A tryptophan, followed in its helix by a glutamate and a histidine, marks our site on an AlpA family phage regulatory protein from Xanthomonadales. The binder is an antibody Fv. Every structure and outcome we discuss comes from computational prediction, and none has been measured.

The target: MSAAQNIPWEHRAIGAEEVGQILGLAPRTVLETVACRPDFPIRLTMRPATWVAGEVVEWRDRNRAGLPKGRKR

The starting design: VH: QVQLVQSGAEVKKPGASVKVSCKASGYTFTRGFAHWVRQAPGQGLEWMGRIYLQIGITKYAPRLQDRVTMTRDTSTSTVYMELSSLRSEDTAVYYCARDKRPVRSAFEYWGQGTTVTVSS VL: DVVMTQSPLSLPVTLGQPASISCKSSQSLLYLGGINLLNWFQQRPGQSPRRLIYEGSNRASGVPDRFSGSGSGTDFTLKISRVEAEDVGVYYCMQNLFFPFTFGQGTRLEIK

Backbone model:
Amino acid sequence: MSAAQNIPWEHRAIGAEEVGQILGLAPRTVLETVACRPDFPIRLTMRPATWVAGEVVEWRDRNRAGLPKGRKR
Amino acid sequence: QVQLVQSGAEVKKPGASVKVSCKASGYTFTRGFAHWVRQAPGQGLEWMGRIYLQIGITKYAPRLQDRVTMTRDTSTSTVYMELSSLRSEDTAVYYCARDKRPVRSAFEYWGQGTTVTVSS
Amino acid sequence: DVVMTQSPLSLPVTLGQPASISCKSSQSLLYLGGINLLNWFQQRPGQSPRRLIYEGSNRASGVPDRFSGSGSGTDFTLKISRVEAEDVGVYYCMQNLFFPFTFGQGTRLEIK
């Protein structure tokens, strides 16, 4: 409970641990590999490194092996 | 072409439940959210809640959270909204709406609406 | 809940003339990167709502450029530069920054 409004999860700032939960990777692997890709979402903060949760999910959906069948490959 | 096709009109008595379906096509079903919005005759729009389609997590409007259930069936690309303990003031057109992205998009595509009439 | 207040509620306009609709929120809708989570929808008679504007000022796909959104924080405006007969309907603002998502009361646009 907070004085702040209920904010949707996709708008929250998340760190490497939560990014790892979304991607199925350890936080260290996130920082050392995926987060270094030029197409990965831009960091929201640097220390600590954070990202917008919804952007990470969107990136995941576009970069999965076996992109959705609706994709015209 | 994204299409959202909803189930047909329903007439219900007070105290009953209604379950409205919304079938999606032309788009990866599990991306993003599905929302339900209703509109009573001659009135404005009321957001009822949403479901995150990949894993089924829901968020409901507080006014309805005790009576509304949203589910999805990924095998048929269909989302459902069930409203229980119906009252006459639940008479409305019920819309499903979807967005293609889980961030900064809202209600990009709308179904045709399903009229639910609650009368004794 | 974030209250969204539209004015006017009824807007008769002469064809070819501009129209302007105000939407005020009870809380700031300013999100990261200067983006406002404020949307505008059009509902023509007998039809489902259609998204016109998202993130305060971005036109949705297929929306004519005579529609524009502006404003920031708590005060937002939808403008139609030249009203056409097809623009008759009800216009709603909606915020999607805070749960529950909430709509304004609607503004009915009619041709004089």
């Amino acid at each position: 409970m907070s004085a702040a409004q209920n904010i949707p999860w996709e708008h929250r700032a998340i760190g490497a641990e939560e990014v790892g939960q979304i991607l199925g990777l350890a936080p260290r692997t996130v920082l050392e590999t995926v987060a270094c890709r030029p197409d990965f979402p831009i960091r929201l903060t640097m220390r600590p490194a954070t990202w917008v949760a919804g952007e990470v999910v969107e990136w995941r959906d576009r970069n999965r092996a076996g992109l959705p069948k609706g994709r015209k490959r | 072409q994204v299409q959202l096709v909803q189930s047909g009109a329903e007439v219900k008595k007070p105290g009953a439940s209604v379950k409205v379906s919304c079938k999606a096509s032309g788009y990866t079903f599990t991306r993003g959210f599905a929302h339900w919005v209703r509109q009573a005759p001659g009135q404005g729009l009321e957001w009822m809640g949403r479901i995150y389609l990949q894993i089924g997590i829901t968020k409901y409007a507080p006014r309805l959270q005790d009576r509304v259930t949203m589910t999805r069936d990924t095998s048929t690309s269909t989302v459902y909204m069930e409203l229980s303990s119906l009252r006459s003031e639940d008479t409305a057109v019920y819309y499903c709406a979807r967005d293609k992205r889980p961030v900064r998009s809202a209600f990009e595509y709308w179904g045709q609406g399903t009229t639910v009439t609650v009368s004794s | 809940d974030v209250v969204m207040t539209q004015s006017p509620l009824s807007l008769p306009v002469t064809l070819g003339q501009p129209a302007s609709i105000s939407c005020k929120s009870s809380q700031s809708l300013l999100y990261l990167g200067g983006i406002n989570l404020l949307n505008w929808f059009q509902q023509r008679p007998g039809q489902s709502p259609r998204r016109l504007i998202y993130e305060g000022s971005n036109r949705a796909s297929g929306v004519p450029d005579r529609f524009s959104g502006s404003g920031s924080g708590t005060d937002f405006t939808l403008k139609i530069s030249r009203v056409e007969a097809e623009d008759v309907g009800v216009y709603y603002c909606m915020q999607n920054l805070f749960f529950p998502f909430t709509f304004g009361q609607g503004t009915r646009l009619e041709i004089k």

Antibody residues carry H: or L: for the heavy or light chain, target residues carry no prefix, and numbering is sequential along each chain. The antibody begins against W9, E10 and H11, the loop from N6 to P8, a helical stretch from G54 to R60, and the loop residue L44. Each candidate is built on the best so far, the working design, and compared with it.

Problem. Is it correct to say that H:T28->Y outperforms the starting design?

Solution. No, predicted performance is on par. Neither threonine nor tyrosine at this CDR-H1 position keeps steady contact with the target, so we stay with the start.

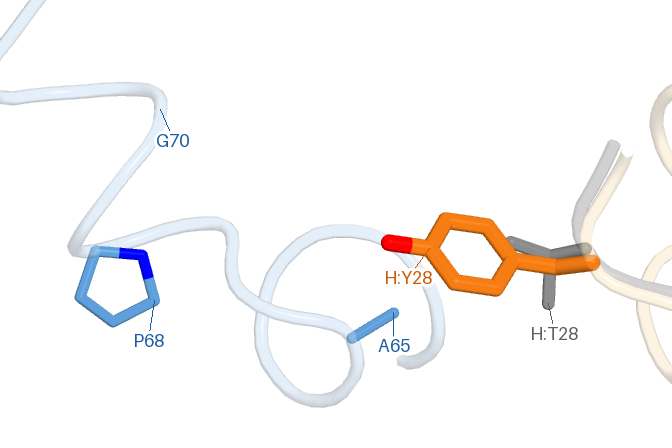
H:T28->Y, with the old side chain gray, the new one orange, and target residues A65, P68 and G70 blue. Dashes in these pictures mark polar contacts in a single prediction; some don't hold up in repeat predictions, and the text doesn't count them.

Problem. What consequence do H:Q54->L and L:F98->Y together have for binding?

Solution. Essentially none is predicted. H:Q54 in CDR-H2 only grazes R60, D61 and R64, and leucine finds no lasting partner. In CDR-L3, either aromatic ring rests against I7. We keep neither edit.

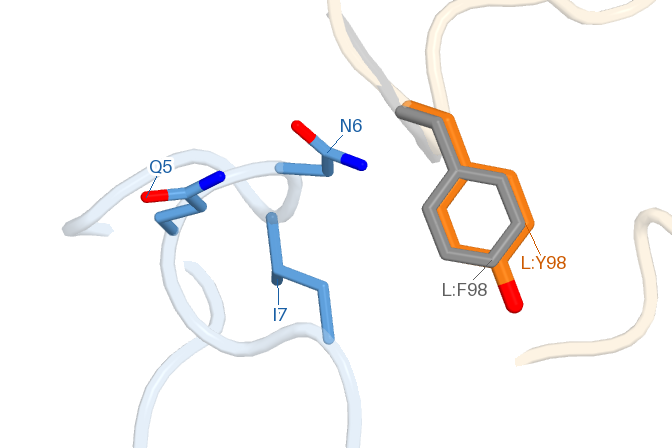
L:F98->Y beside target residues Q5, N6 and I7.

Problem. Good or bad for binding: H:Y52->V?

Solution. Very bad, the prediction says. This CDR-H2 tyrosine lies against W9 and hydrogen-bonds to R60. Valine is probably too short for the first job and lacks a hydroxyl for the second, although the candidate cannot be placed reliably on the target. Tyrosine stays.

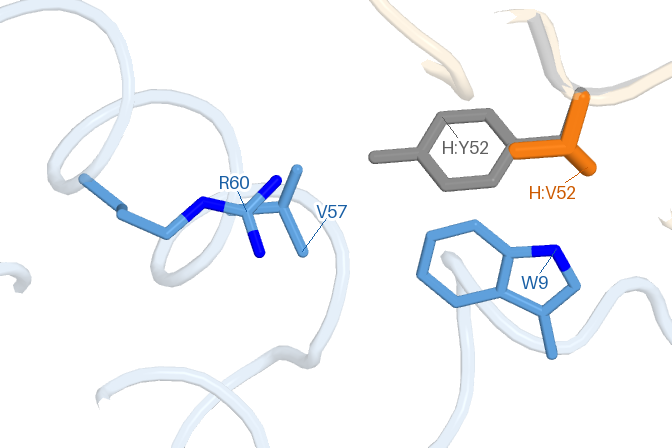
H:Y52->V laid onto the working design's pose, with target residues W9, V57 and R60.

Problem. Does H:R50->Q outperform the working design?

Solution. No, it is predicted to underperform. H:R50 in CDR-H2 forms a salt bridge with E10, which neutral glutamine cannot do. That is the likely cost, though we have no trustworthy pose to inspect. We keep arginine.

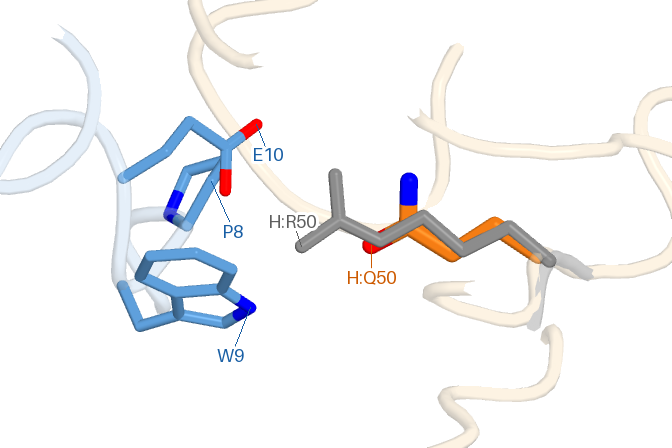
H:R50->Q laid onto the working design's pose, with target residues P8, W9 and E10.

Problem. What does L:G33->R do to binding?

Solution. Predicted binding becomes stronger. The CDR-L1 glycine has no steady contact, whereas arginine reaches out to hydrogen-bond with the I42 backbone and form a salt bridge with E55. A long, positive side chain appears well suited to this acidic spot. Elsewhere, H:R31 gains a hydrogen bond to the D61 backbone and H:V103 meets E58. This becomes the working design.

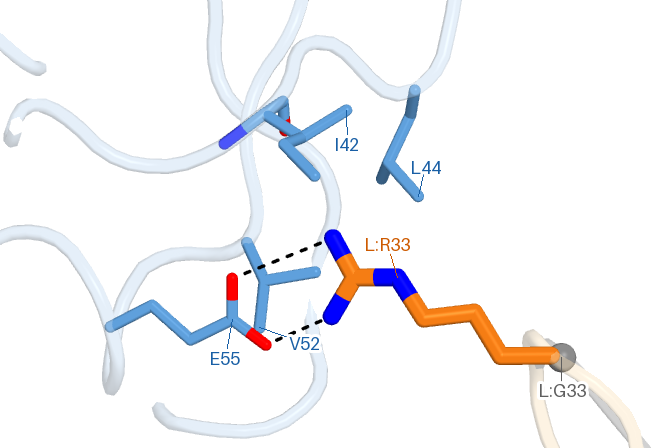
L:G33->R among target residues I42, L44, V52 and E55.

Problem. Good or bad for binding: H:P102->V?

Solution. Good, as modelled. Proline in CDR-H3 sits against V57 and E58. Valine keeps those contacts, adds W9, and hydrogen-bonds to E58 through its backbone, plausibly because it has the amide hydrogen proline lacks. The backbones of H:V103 and H:R104 also gain bonds, to E58 and H11 respectively. The new H:R31 bond disappears, as does the packing of H:V103 against E58 and L:L37 against H11. We carry valine forward.

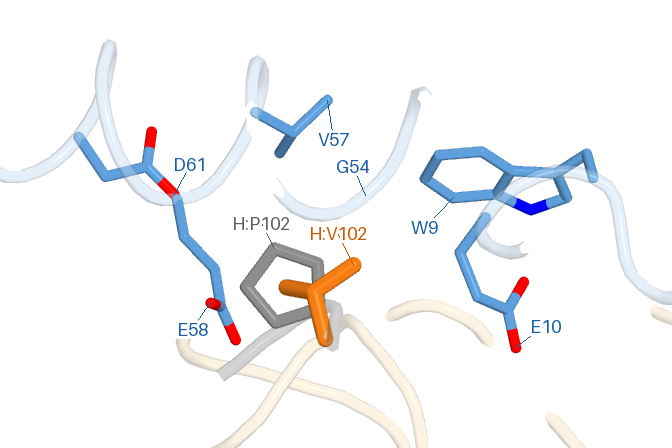
H:P102->V among target residues W9, V57 and E58.

Problem. Is it correct that H:V102->G with L:R33->G outperforms the working design?

Solution. No, its predicted binding is far weaker. Glycine at H:102 merely brushes E58, and glycine at L:33 gives up I42 and E55 for a faint touch on L44. The pose shifts, and H:R101 loses its salt bridge with E58. Both edits probably hurt, but we cannot divide the blame here. Neither is kept.

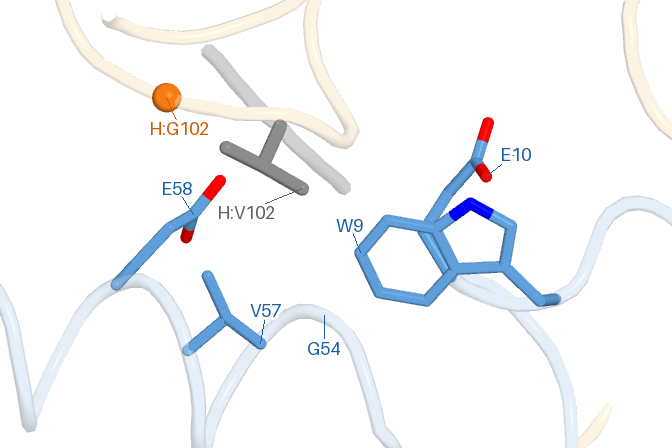
H:V102->G with target residues W9, V57 and E58.

Problem. What consequence does H:R50->I have?

Solution. Predicted binding becomes much weaker, and no dependable pose emerges. Isoleucine offers the E10 carboxylate neither a charge nor a side-chain hydrogen bond. Since polar and nonpolar replacements both fall short, we infer that the salt bridge matters, and arginine stays.

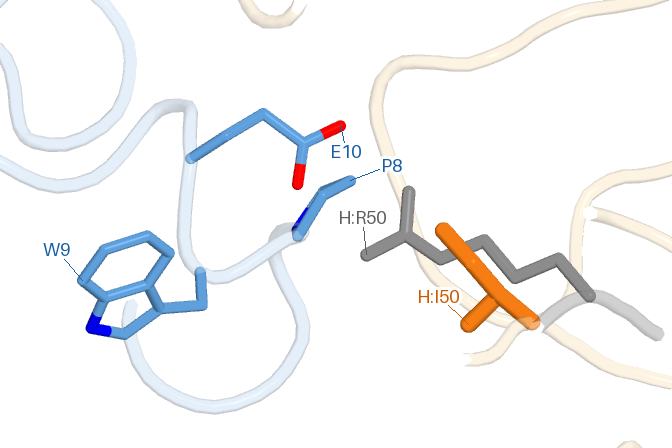
H:R50->I beside target residues P8, W9 and E10.

Problem. Good or bad for binding: H:Q54->W with H:V102->L?

Solution. Bad, by prediction. In the working design, H:Q54 now hydrogen-bonds to R60 and D61, and tryptophan trades those bonds for contact with R64. Leucine at H:102 retains V57 and E58, backbone bond included, but touches G54 instead of W9. Either trade could be responsible, and we take neither.

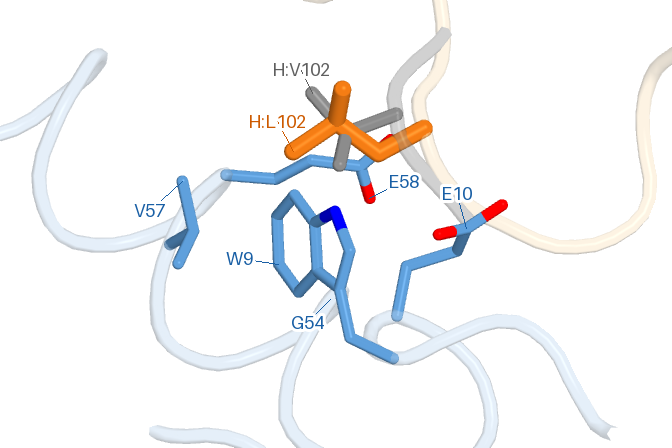
H:V102->L among target residues W9, G54, V57 and E58.

Problem. Does L:N96->S with L:F98->N outperform the working design?

Solution. No, the two designs are predicted to be on par. In CDR-L3, L:N96 only skims P8 and H11, and serine skims H11. Asparagine at L:98 replaces the ring's packing against I7 with light touches from N6 to P8. H:V102 also loses W9 and H:V103 loses E55, and the contacts do not explain why all this costs so little. The working design stands.

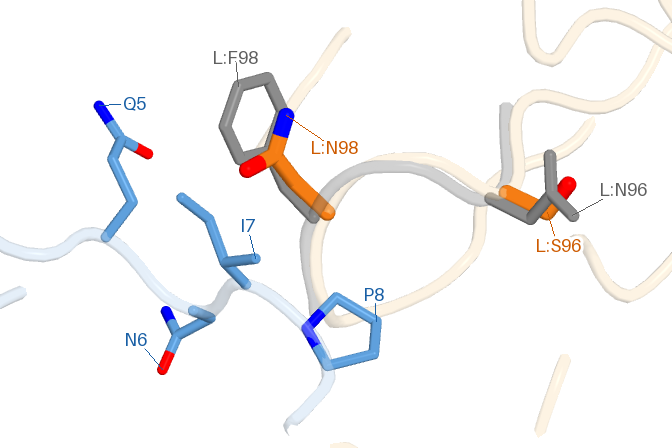
L:F98->N and L:N96->S with target residues Q5, N6, I7 and P8.

Problem. What happens to binding with H:V103->L and L:F98->Q?

Solution. Predicted binding is about unchanged. Leucine keeps valine's contacts with G54, E55 and E58 and extends to H11 and V52, while glutamine at L:98 leans on N6 instead of I7. However, H:R104 loses its backbone bond to H11 and its salt bridge with E55. Gains and losses may cancel, and neither edit goes forward.

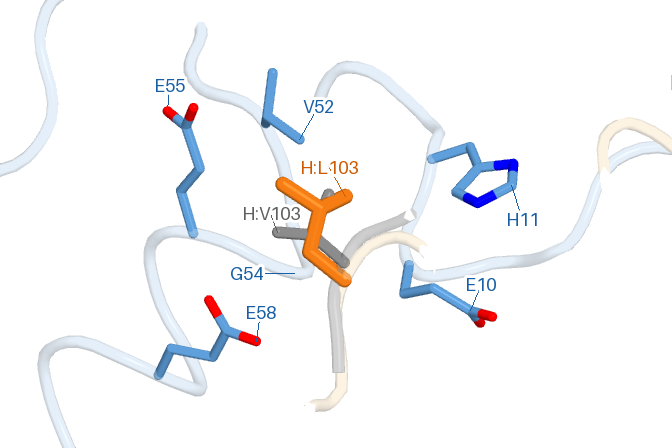
H:V103->L among target residues H11, V52, G54, E55 and E58.

Problem. Good or bad for binding: L:R33->N?

Solution. Bad, as computed. The I42 hydrogen bond and E55 salt bridge vanish, leaving asparagine without a steady partner. Polarity alone seems insufficient without arginine's reach and charge, so we retain arginine.

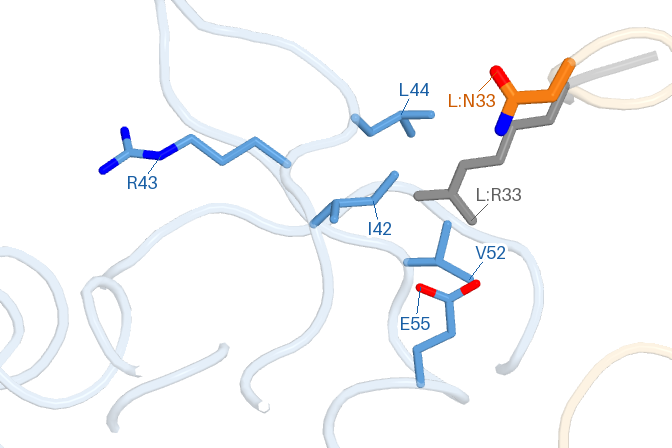
L:R33->N with target residues I42, L44, V52 and E55.

Problem. Is it correct that H:K100->L with L:L37->F outperforms the working design?

Solution. Yes, it is predicted to outperform it. L:L37 in CDR-L1 scarcely reaches H11, while the larger, aromatic phenylalanine settles against that histidine. Neither residue at H:100 in CDR-H3 contacts the target steadily. Elsewhere, H:V102 exchanges V57 for E10 and G54, L:Y31 gains I7, and H:R104 loses its bonds to H11 and E55. The new ring is the visible explanation, but H:L100 might reshape its loop, so neither edit gets sole credit. Both enter the working design.

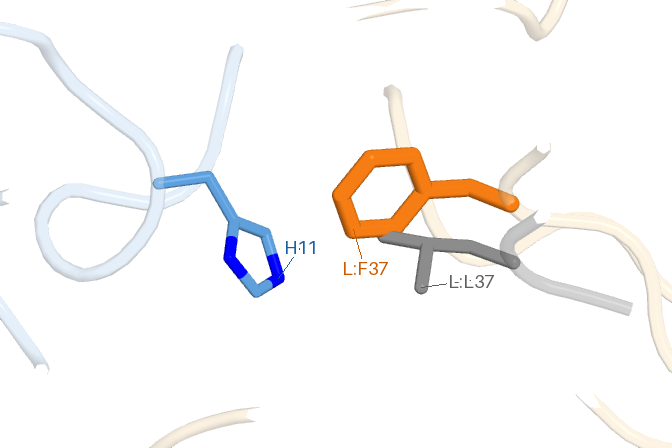
L:L37->F beside target residue H11.

Problem. What consequence do H:V103->K and L:F99->N have?

Solution. Predicted binding becomes much weaker. Lysine lies along G54, E55 and E58 without forming a salt bridge, and loses valine's E10 contact and backbone bond to E58. Asparagine in CDR-L3 keeps the backbone pairing with N6 and the P8 contact and adds a hydrogen bond to N6, but surrenders the ring's packing against N6 and I7. Lost nonpolar fit at either position could explain the drop. We keep neither edit.

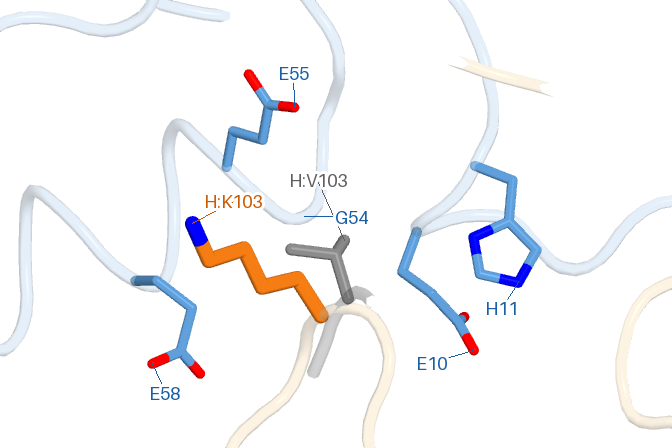
H:V103->K among target residues E10, G54, E55 and E58.

Problem. Good or bad for binding: H:V102->K?

Solution. Very bad, according to the prediction. Lysine gains a salt bridge with D61 and contact with V57, but leaves W9, E10 and G54. H:Q54 also loses its hydrogen bonds to R60 and D61, and H:V103 its backbone bond to E58. A new charge pair apparently cannot repay the disturbed fit. Valine stays.

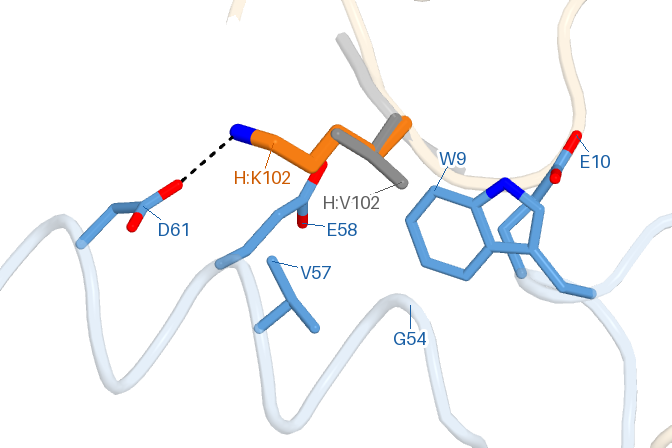
H:V102->K among target residues W9, E10, V57, E58 and D61.

The best design of the series therefore carries H:K100->L, H:P102->V, L:G33->R and L:L37->F. It is predicted to bind far better than the start, with moderate confidence in the modelled interface.

Its sequence: VH: QVQLVQSGAEVKKPGASVKVSCKASGYTFTRGFAHWVRQAPGQGLEWMGRIYLQIGITKYAPRLQDRVTMTRDTSTSTVYMELSSLRSEDTAVYYCARDLRVVRSAFEYWGQGTTVTVSS VL: DVVMTQSPLSLPVTLGQPASISCKSSQSLLYLRGINFLNWFQQRPGQSPRRLIYEGSNRASGVPDRFSGSGSGTDFTLKISRVEAEDVGVYYCMQNLFFPFTFGQGTRLEIK

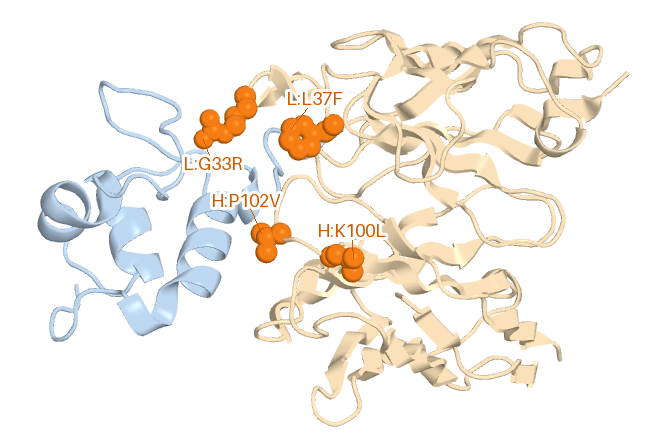
The whole final complex, with the target pale blue, the binder pale orange, and side chains that differ from the start as orange spheres.

So what does this target want from a binder? Around W9 and E10, the predictions favor aromatic rings at H:33 and H:52, the former untested by any edit, and arginine at H:50 to pair with E10. Along the helix bearing E58, they favor a compact valine at H:102 and a nonpolar residue at H:103, both bonding to E58 through the backbone, beside the salt bridge from H:R101. In the light chain, they favor arginine at L:33 for I42 and E55. Phenylalanines at L:37 against H11 and at L:99 against the N6 to P8 loop also look useful, though that evidence comes from paired edits, with H:L100 accompanying L:F37.

Positions H:28, L:96 and L:98 appear tolerant of the replacements tried. The predictions advise against removing the charge at H:50 or L:33, shrinking H:Y52, or putting lysine at H:102, and perhaps H:103, merely because acidic residues lie nearby.